Client: How does a binder grip a site that offers so little polar chemistry? This one, on a DUF2867 domain-containing protein from Chitinophaga, is mostly helical and rich in aromatic and aliphatic side chains.

The target sequence is: MEQDFWKVYIRGRKYYSDIRRMPVGNSTQTVANIFSIGGTRGWYYANWLWNLRGWADKLVGGPGMRGRKHPTTLHPGDNIDFWKVVIANPQQGILLLEAEMKIPGEAWLLFVLRDNNLTQTAVYVPDGIAGELYWWSVWPFHGFIFPGMIRRLISFSPRPAAVD

The starting minibinder, 66 residues long, is: DEELERLLKEFQDLHDQWQELFAENEDGDYSEEDLAKFFSLAFKFNIVNFKIFIYVVKKMAEEANQ

Modelled complex:
């Protein structure tokens, strides 16, 4: 219920996080954008990097980019590319994803839209020294992707099929 | 130990350069020049991270042999 409810999944372990917050002008559209993430819609920013990560994941035996079953509807247990839905509550503006790609640790991606503010939280729990190496290897890409992703999530507006 | 200190200083210097690059590109509109800088820094940063990883693994192995 609180902004920190995701910490129950951490169970007191060491973690790294990337938390970004932005005011939202159109909350209804932003919730729709959040619940359309992945699959055909993509990740709103740097999709080529998301695809590269999916390709690399398949090389090490992970699921890779699995797409998603339905373009706008999500339920707990559904897949979105290499993520699994843990919480899907559009009325409360909450989407929590757990990573299923091969990593030396555990990772979550959380979106909470409340009081016309979108909070985007990425969390990583490293598993040993290999987990630490992994985190710092991918940390620069977090700094590249996540600012762009939250900006696109709050600004994206699908247009009717009409000439631009 | 002096080697680790040198690696950690290099890590911090590259981390600071990362923060500067991120601040200059908060809107996500990277120029070709800044994108090239991004990948150059990613390469250097990962080399330093790997060297630190190897150093730590070596120290753990030395302690296990005592």

Consultant: It has to cover greasy surface while satisfying the scattered polar groups. In the starting model, two binder helices lie against the target stretch from I129 to F144, and their connecting loop reaches target Y45 and R151. All structures and binding changes here are computed, with no measurement to confirm them.

Client: Take the start as the current lead. I52V shortens a residue in the binder's second helix that has no lasting target contact. Which way does binding go?

Consultant: Downward, by prediction, so I52 stays. Valine makes no lasting contact either. Binder N49 trades its hydrogen bond to the target's W136 backbone for bonds to the L133 backbone and S137, but that does not clearly explain the decline.

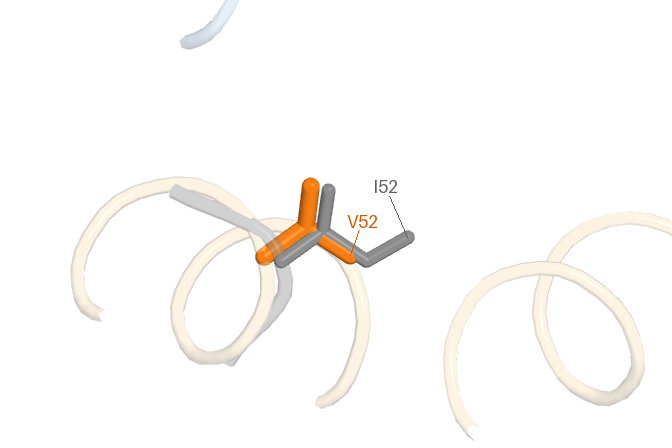
I52V is shown with the old side chain gray and the new one orange, with no target residue (blue in these close-ups) near enough to draw. Dashes in these pictures mark polar contacts in a single prediction; the description keeps to bonds found in a majority of the models.

Client: What would you anticipate from G28F with N46Y? The backbone of binder loop residue G28 hydrogen-bonds to target Y45, while N46, in the second helix, touches and hydrogen-bonds to target S137.

Consultant: A large predicted decline. The mutant cannot be placed reliably on the target. Bulky rings may disrupt either polar contact, and their effects cannot be separated.

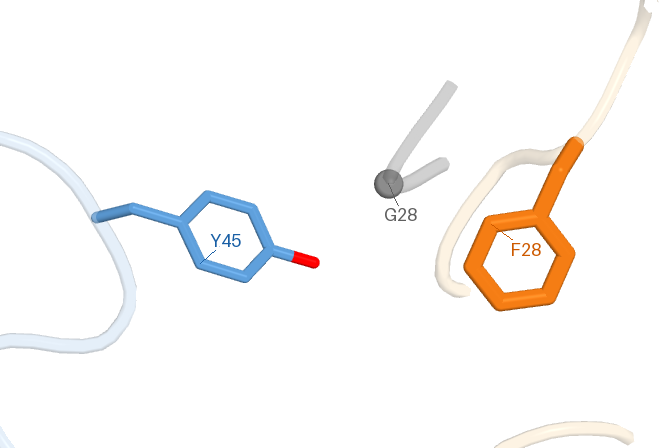
G28F is shown beside target Y45, with the mutant laid onto the earlier design's pose.

Client: Would Y30K with F38V outcompete the current lead? Binder Y30, in the loop, rests against target F144, and F38, in the second helix, covers target P140, F141 and F144.

Consultant: No, it is predicted to lose badly. No dependable binding arrangement emerges. Both replacements remove rings from the same hydrophobic patch, so either could be responsible.

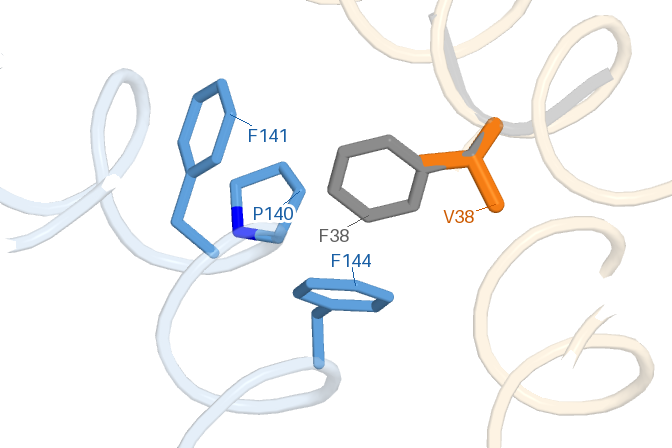
F38V is overlaid on the earlier pose, with target P140, F141 and F144.

Client: What is the effect of F38L with F45Y? Binder F38 covers that patch, and F45, further along the helix, meets target W136, W139 and P140.

Consultant: Negative, and strongly so in the prediction. The complex becomes uncertain. Leucine may fill the space poorly, or tyrosine may bury a hydroxyl without a partner.

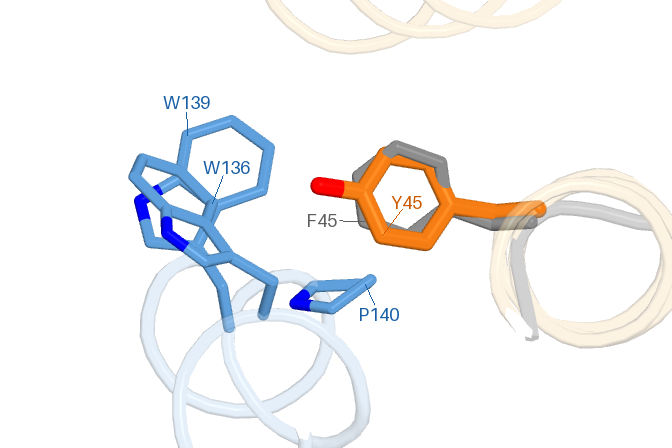
Binder F45Y is shown with target W136, W139 and P140.

Client: Where does affinity move with F39G? That ring on the binder's second helix leans on target W48.

Consultant: Predicted affinity moves sharply downward, and the binder's position is unresolved. Glycine removes the ring and favors helices poorly, so both contact and fold may suffer.

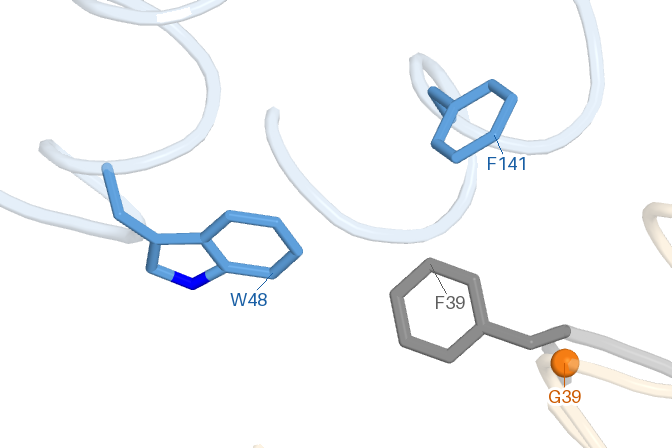
F39G is shown with target W48 and F141.

Client: How would you classify binding with Q19F? Q19, in the binder's first helix, only grazes target W139.

Consultant: Greatly decreased, as computed. There is no trustworthy bound structure, and losing so light a contact hardly explains that. Perhaps a rigid ring crowds this edge of the interface.

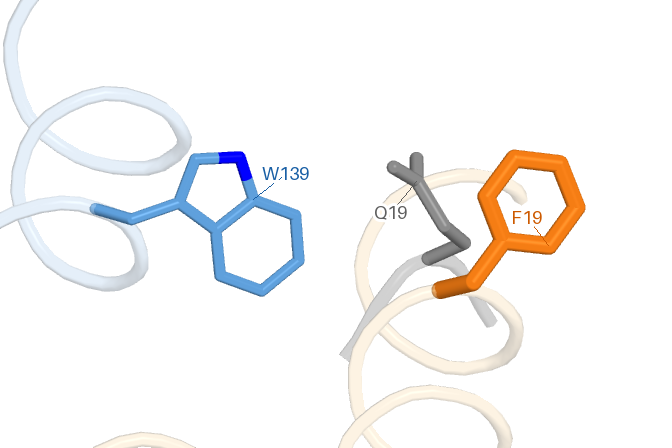
Q19F is shown beside target W139.

Client: Which way does binding go with E26L plus F38S? Binder loop residue E26 hydrogen-bonds through its backbone to target R151, and F38 covers target P140, F141 and F144.

Consultant: Steeply downward in the prediction, with no reliable docking. Serine is a small, polar substitute at a greasy patch, though losing the loop's charge could also matter.

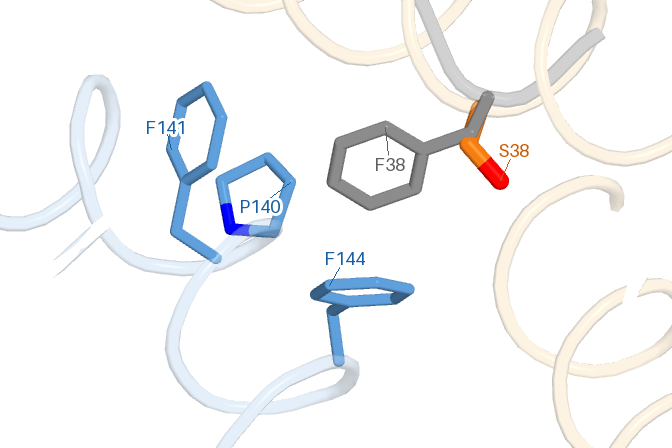
F38S is overlaid on the earlier pose, with target P140, F141 and F144.

Client: What do you anticipate from F22N? F22, in the binder's first helix, lies across target W139, P140 and G143.

Consultant: A large decline is expected, and the mutant finds no settled placement. Target proline and glycine probably offer a shallow surface that a flat ring covers much better than a small amide.

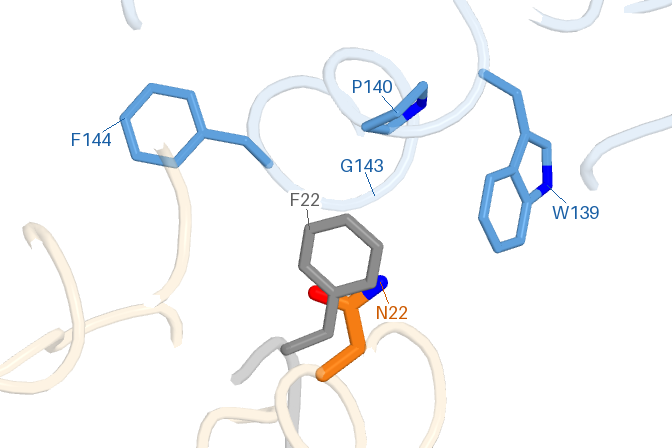
F22N is shown with target W139, P140, G143 and F144.

Client: Would G28D outcompete the current lead? This is the binder glycine whose backbone bonds to target Y45.

Consultant: No, it is predicted to lose by a wide margin. Its contacts cannot be assigned with confidence. The loop may need glycine's unusual backbone angles, or lack room for a side chain.

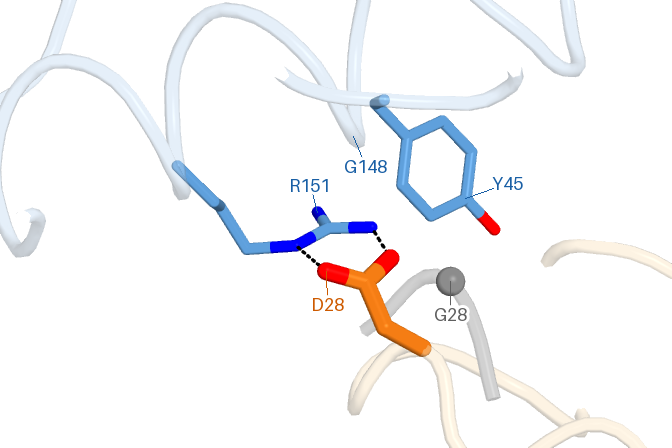
G28D is shown with target Y45, G148 and R151.

Client: What is the effect of V56I? V56, late in the binder's second helix, touches target I129.

Consultant: Neutral, by prediction, so valine stays. Isoleucine touches the same residue, suggesting that this end of the interface accommodates an extra carbon without profiting from it.

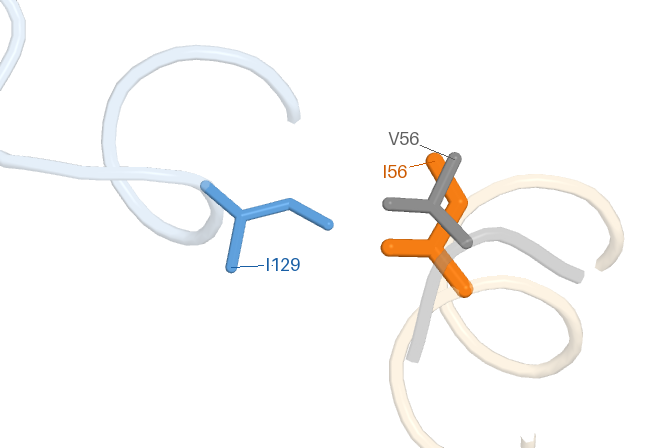
V56I is shown beside target I129.

Client: Where does affinity move with F45V, replacing the binder ring against target W136, W139 and P140?

Consultant: Far downward, as modelled, with no credible bound arrangement. Valine is probably too short to span those target rings, and its branching is less favorable in a helix.

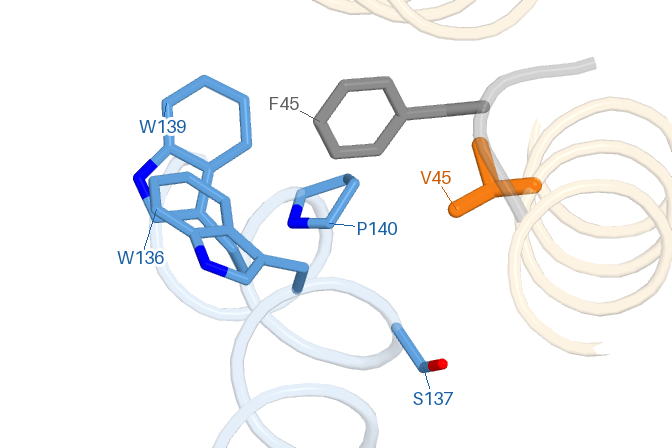
F45V is shown with target W136, S137, W139 and P140.

Client: How would you classify binding with Q19K, at the binder glutamine that brushes target W139?

Consultant: Increased, by prediction, and this mutant becomes the current lead. Lysine still only skims W139, so the contacts do not explain the gain. A flexible, charged chain may suit this edge where phenylalanine does not.

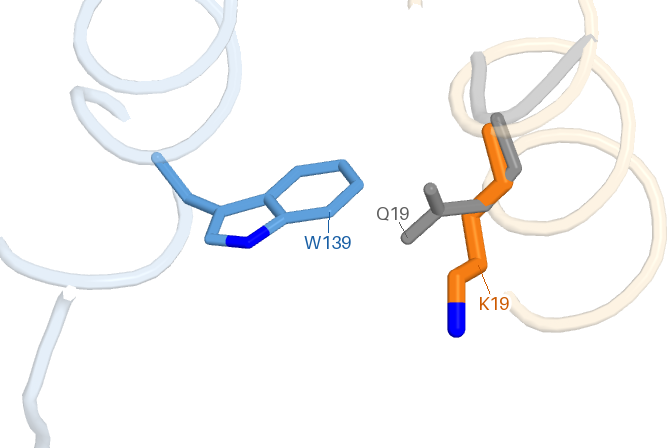
Q19K is shown beside target W139.

Client: With K19 carried forward, which way does Y30W plus F45V go? Binder Y30 meets target F144, and binder F45 meets target W136, W139 and P140.

Consultant: Predicted binding deteriorates greatly, and the placement is uncertain. F45V is already very damaging alone and could account for this, leaving the effect of Y30W unknown.

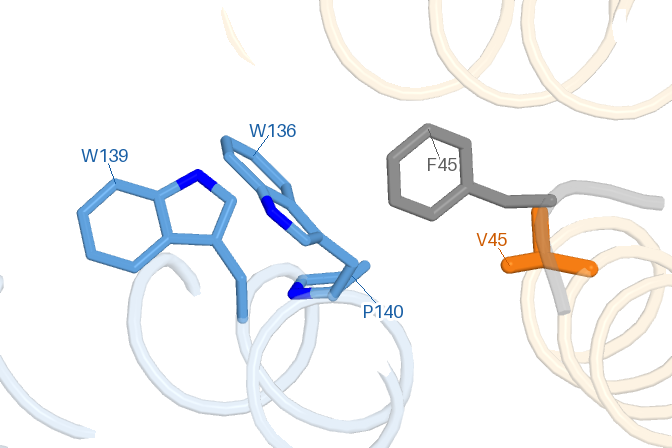
F45V is shown with target W136, W139 and P140.

Client: What would you anticipate from Y55E? Y55, in the binder's second helix, has no persistent contact with the target.

Consultant: A large computed decline. No convincing complex emerges, and direct contacts offer no explanation. The tyrosine may support the binder's own fold, or the added negative charge may be unfavorable.

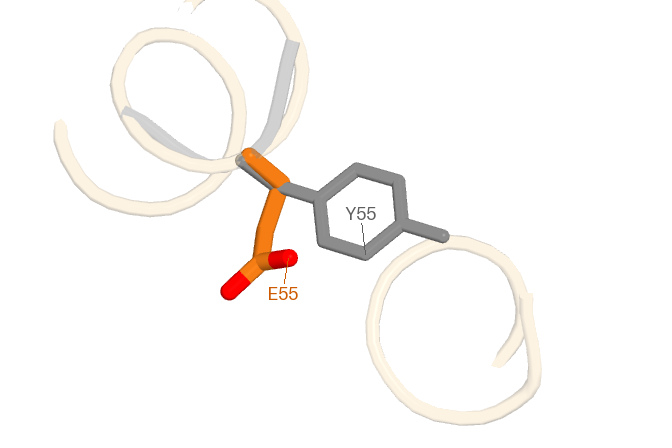
Y55E is shown with no target residue near enough to draw.

Client: Would G28T with N49I outcompete the current lead? Binder G28 bonds to target Y45, while N49, in the second helix, lies against target W136 and hydrogen-bonds to its backbone.

Consultant: No, it is expected to fall far behind. The bound geometry is unresolved. Threonine may strain the loop, and isoleucine's side chain cannot hydrogen-bond, but neither effect is isolated.

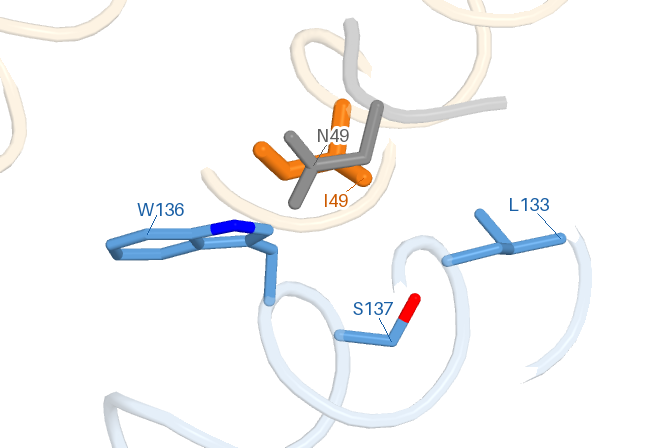
N49I is shown with target L133, W136 and S137.

Client: What is the effect of W18L with I52V? W18, in the binder's first helix, sits against target W139 and P140, while binder I52 has no regular target partner.

Consultant: Strongly positive, by prediction, and both replacements join the current lead. L18 keeps the same partners. Binder K19 now settles against target W139, binder F22 reaches target F144, and binder A42 meets target P140, although binder N49 loses its bond to the target's W136 backbone. The smaller leucine may let the helices seat more closely. Since I52V alone is unfavorable in the starting design, W18L is the likelier contributor, but it is not isolated and the two may cooperate.

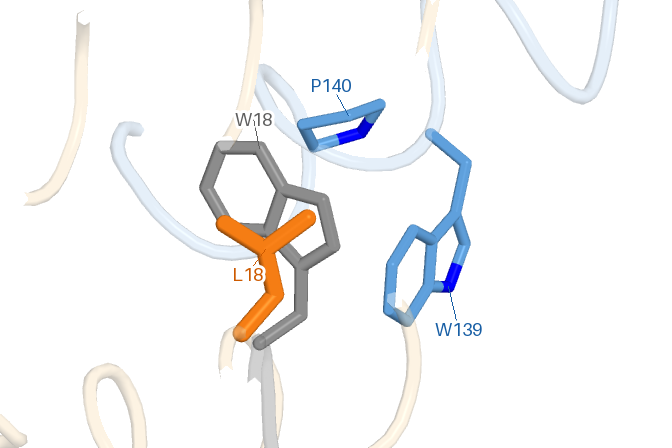
W18L is shown with target W139 and P140.

Client: Where does affinity move with D27N? D27, in the binder's loop, lies against target R151.

Consultant: Predicted affinity stays about where it is, so D27 remains. Asparagine keeps the contact, suggesting that the negative charge is not essential there.

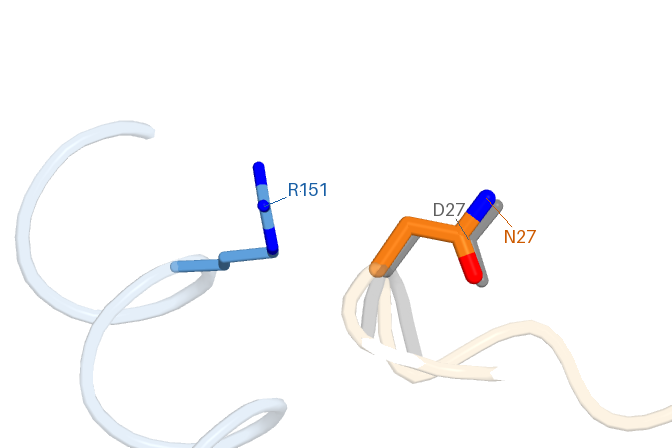
D27N is shown beside target R151.

Client: How would you classify binding with D27W plus F53D? Binder D27 touches target R151, and F53, in the second helix, covers target I129 and L133.

Consultant: Decreased, as computed, so neither is kept. Binder W27 touches target M22 and R151 and makes a backbone hydrogen bond to target R152, while binder E26 gains a salt bridge to target R151. However, binder D53 retains only target L133, and binder N49 and V56 lose their packing against target W136 and I129, respectively. A charge at the greasy end may cost more than the loop gains, though the replacements cannot be judged separately.

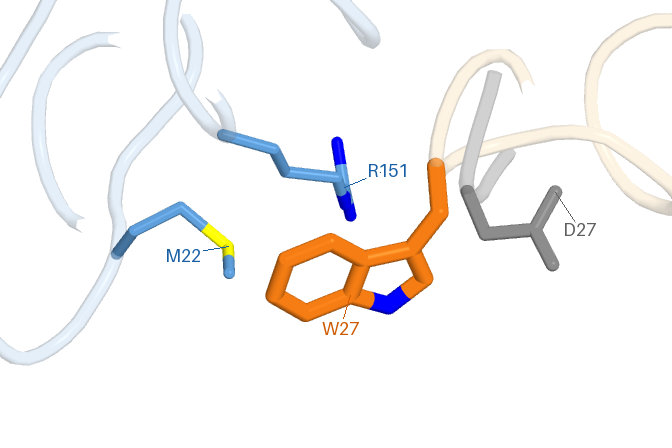
D27W is shown with target M22 and R151.

Client: Which design is best overall?

Consultant: The one carrying W18L, Q19K and I52V. It is predicted to bind far better than the start, and its interface is modelled with confidence.

Its sequence is: DEELERLLKEFQDLHDQLKELFAENEDGDYSEEDLAKFFSLAFKFNIVNFKVFIYVVKKMAEEANQ

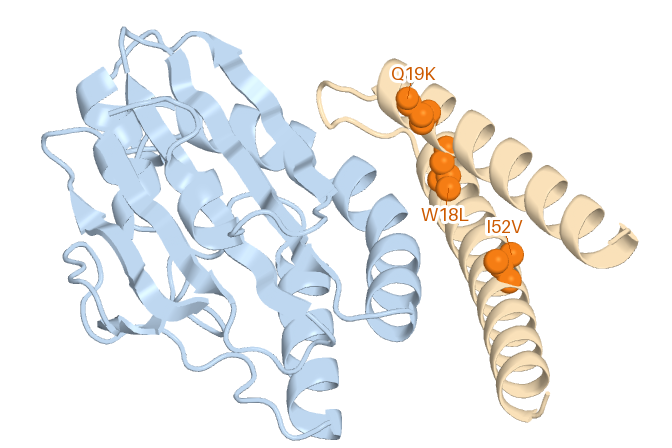
The whole final complex is shown with the target pale blue, the binder pale orange and the side chains that differ from the start as orange spheres.

Client: So what does this target want from a binder?

Consultant: The predictions favor a close hydrophobic fit around target W136, W139, P140 and F144. Single replacements support keeping binder F22 and F45 there, and F39 against target W48. Binder Y30 and F38 cover target F144, and binder F53 covers target I129 and L133, though their evidence comes only from paired replacements. The same caution applies to binder N46 and N49, whose amides hydrogen-bond to target S137 and the nearby backbone.

Elsewhere on the binder, the predictions favor leucine at 18 together with valine at 52, lysine at 19 and glycine at 28. Position 27 accepts aspartate or asparagine, and 56 accepts valine or isoleucine. They argue against shrinking the central phenylalanines or making them polar, putting phenylalanine at 19, giving 28 a side chain, or assuming that a residue such as Y55 is free to change because it lacks a target contact.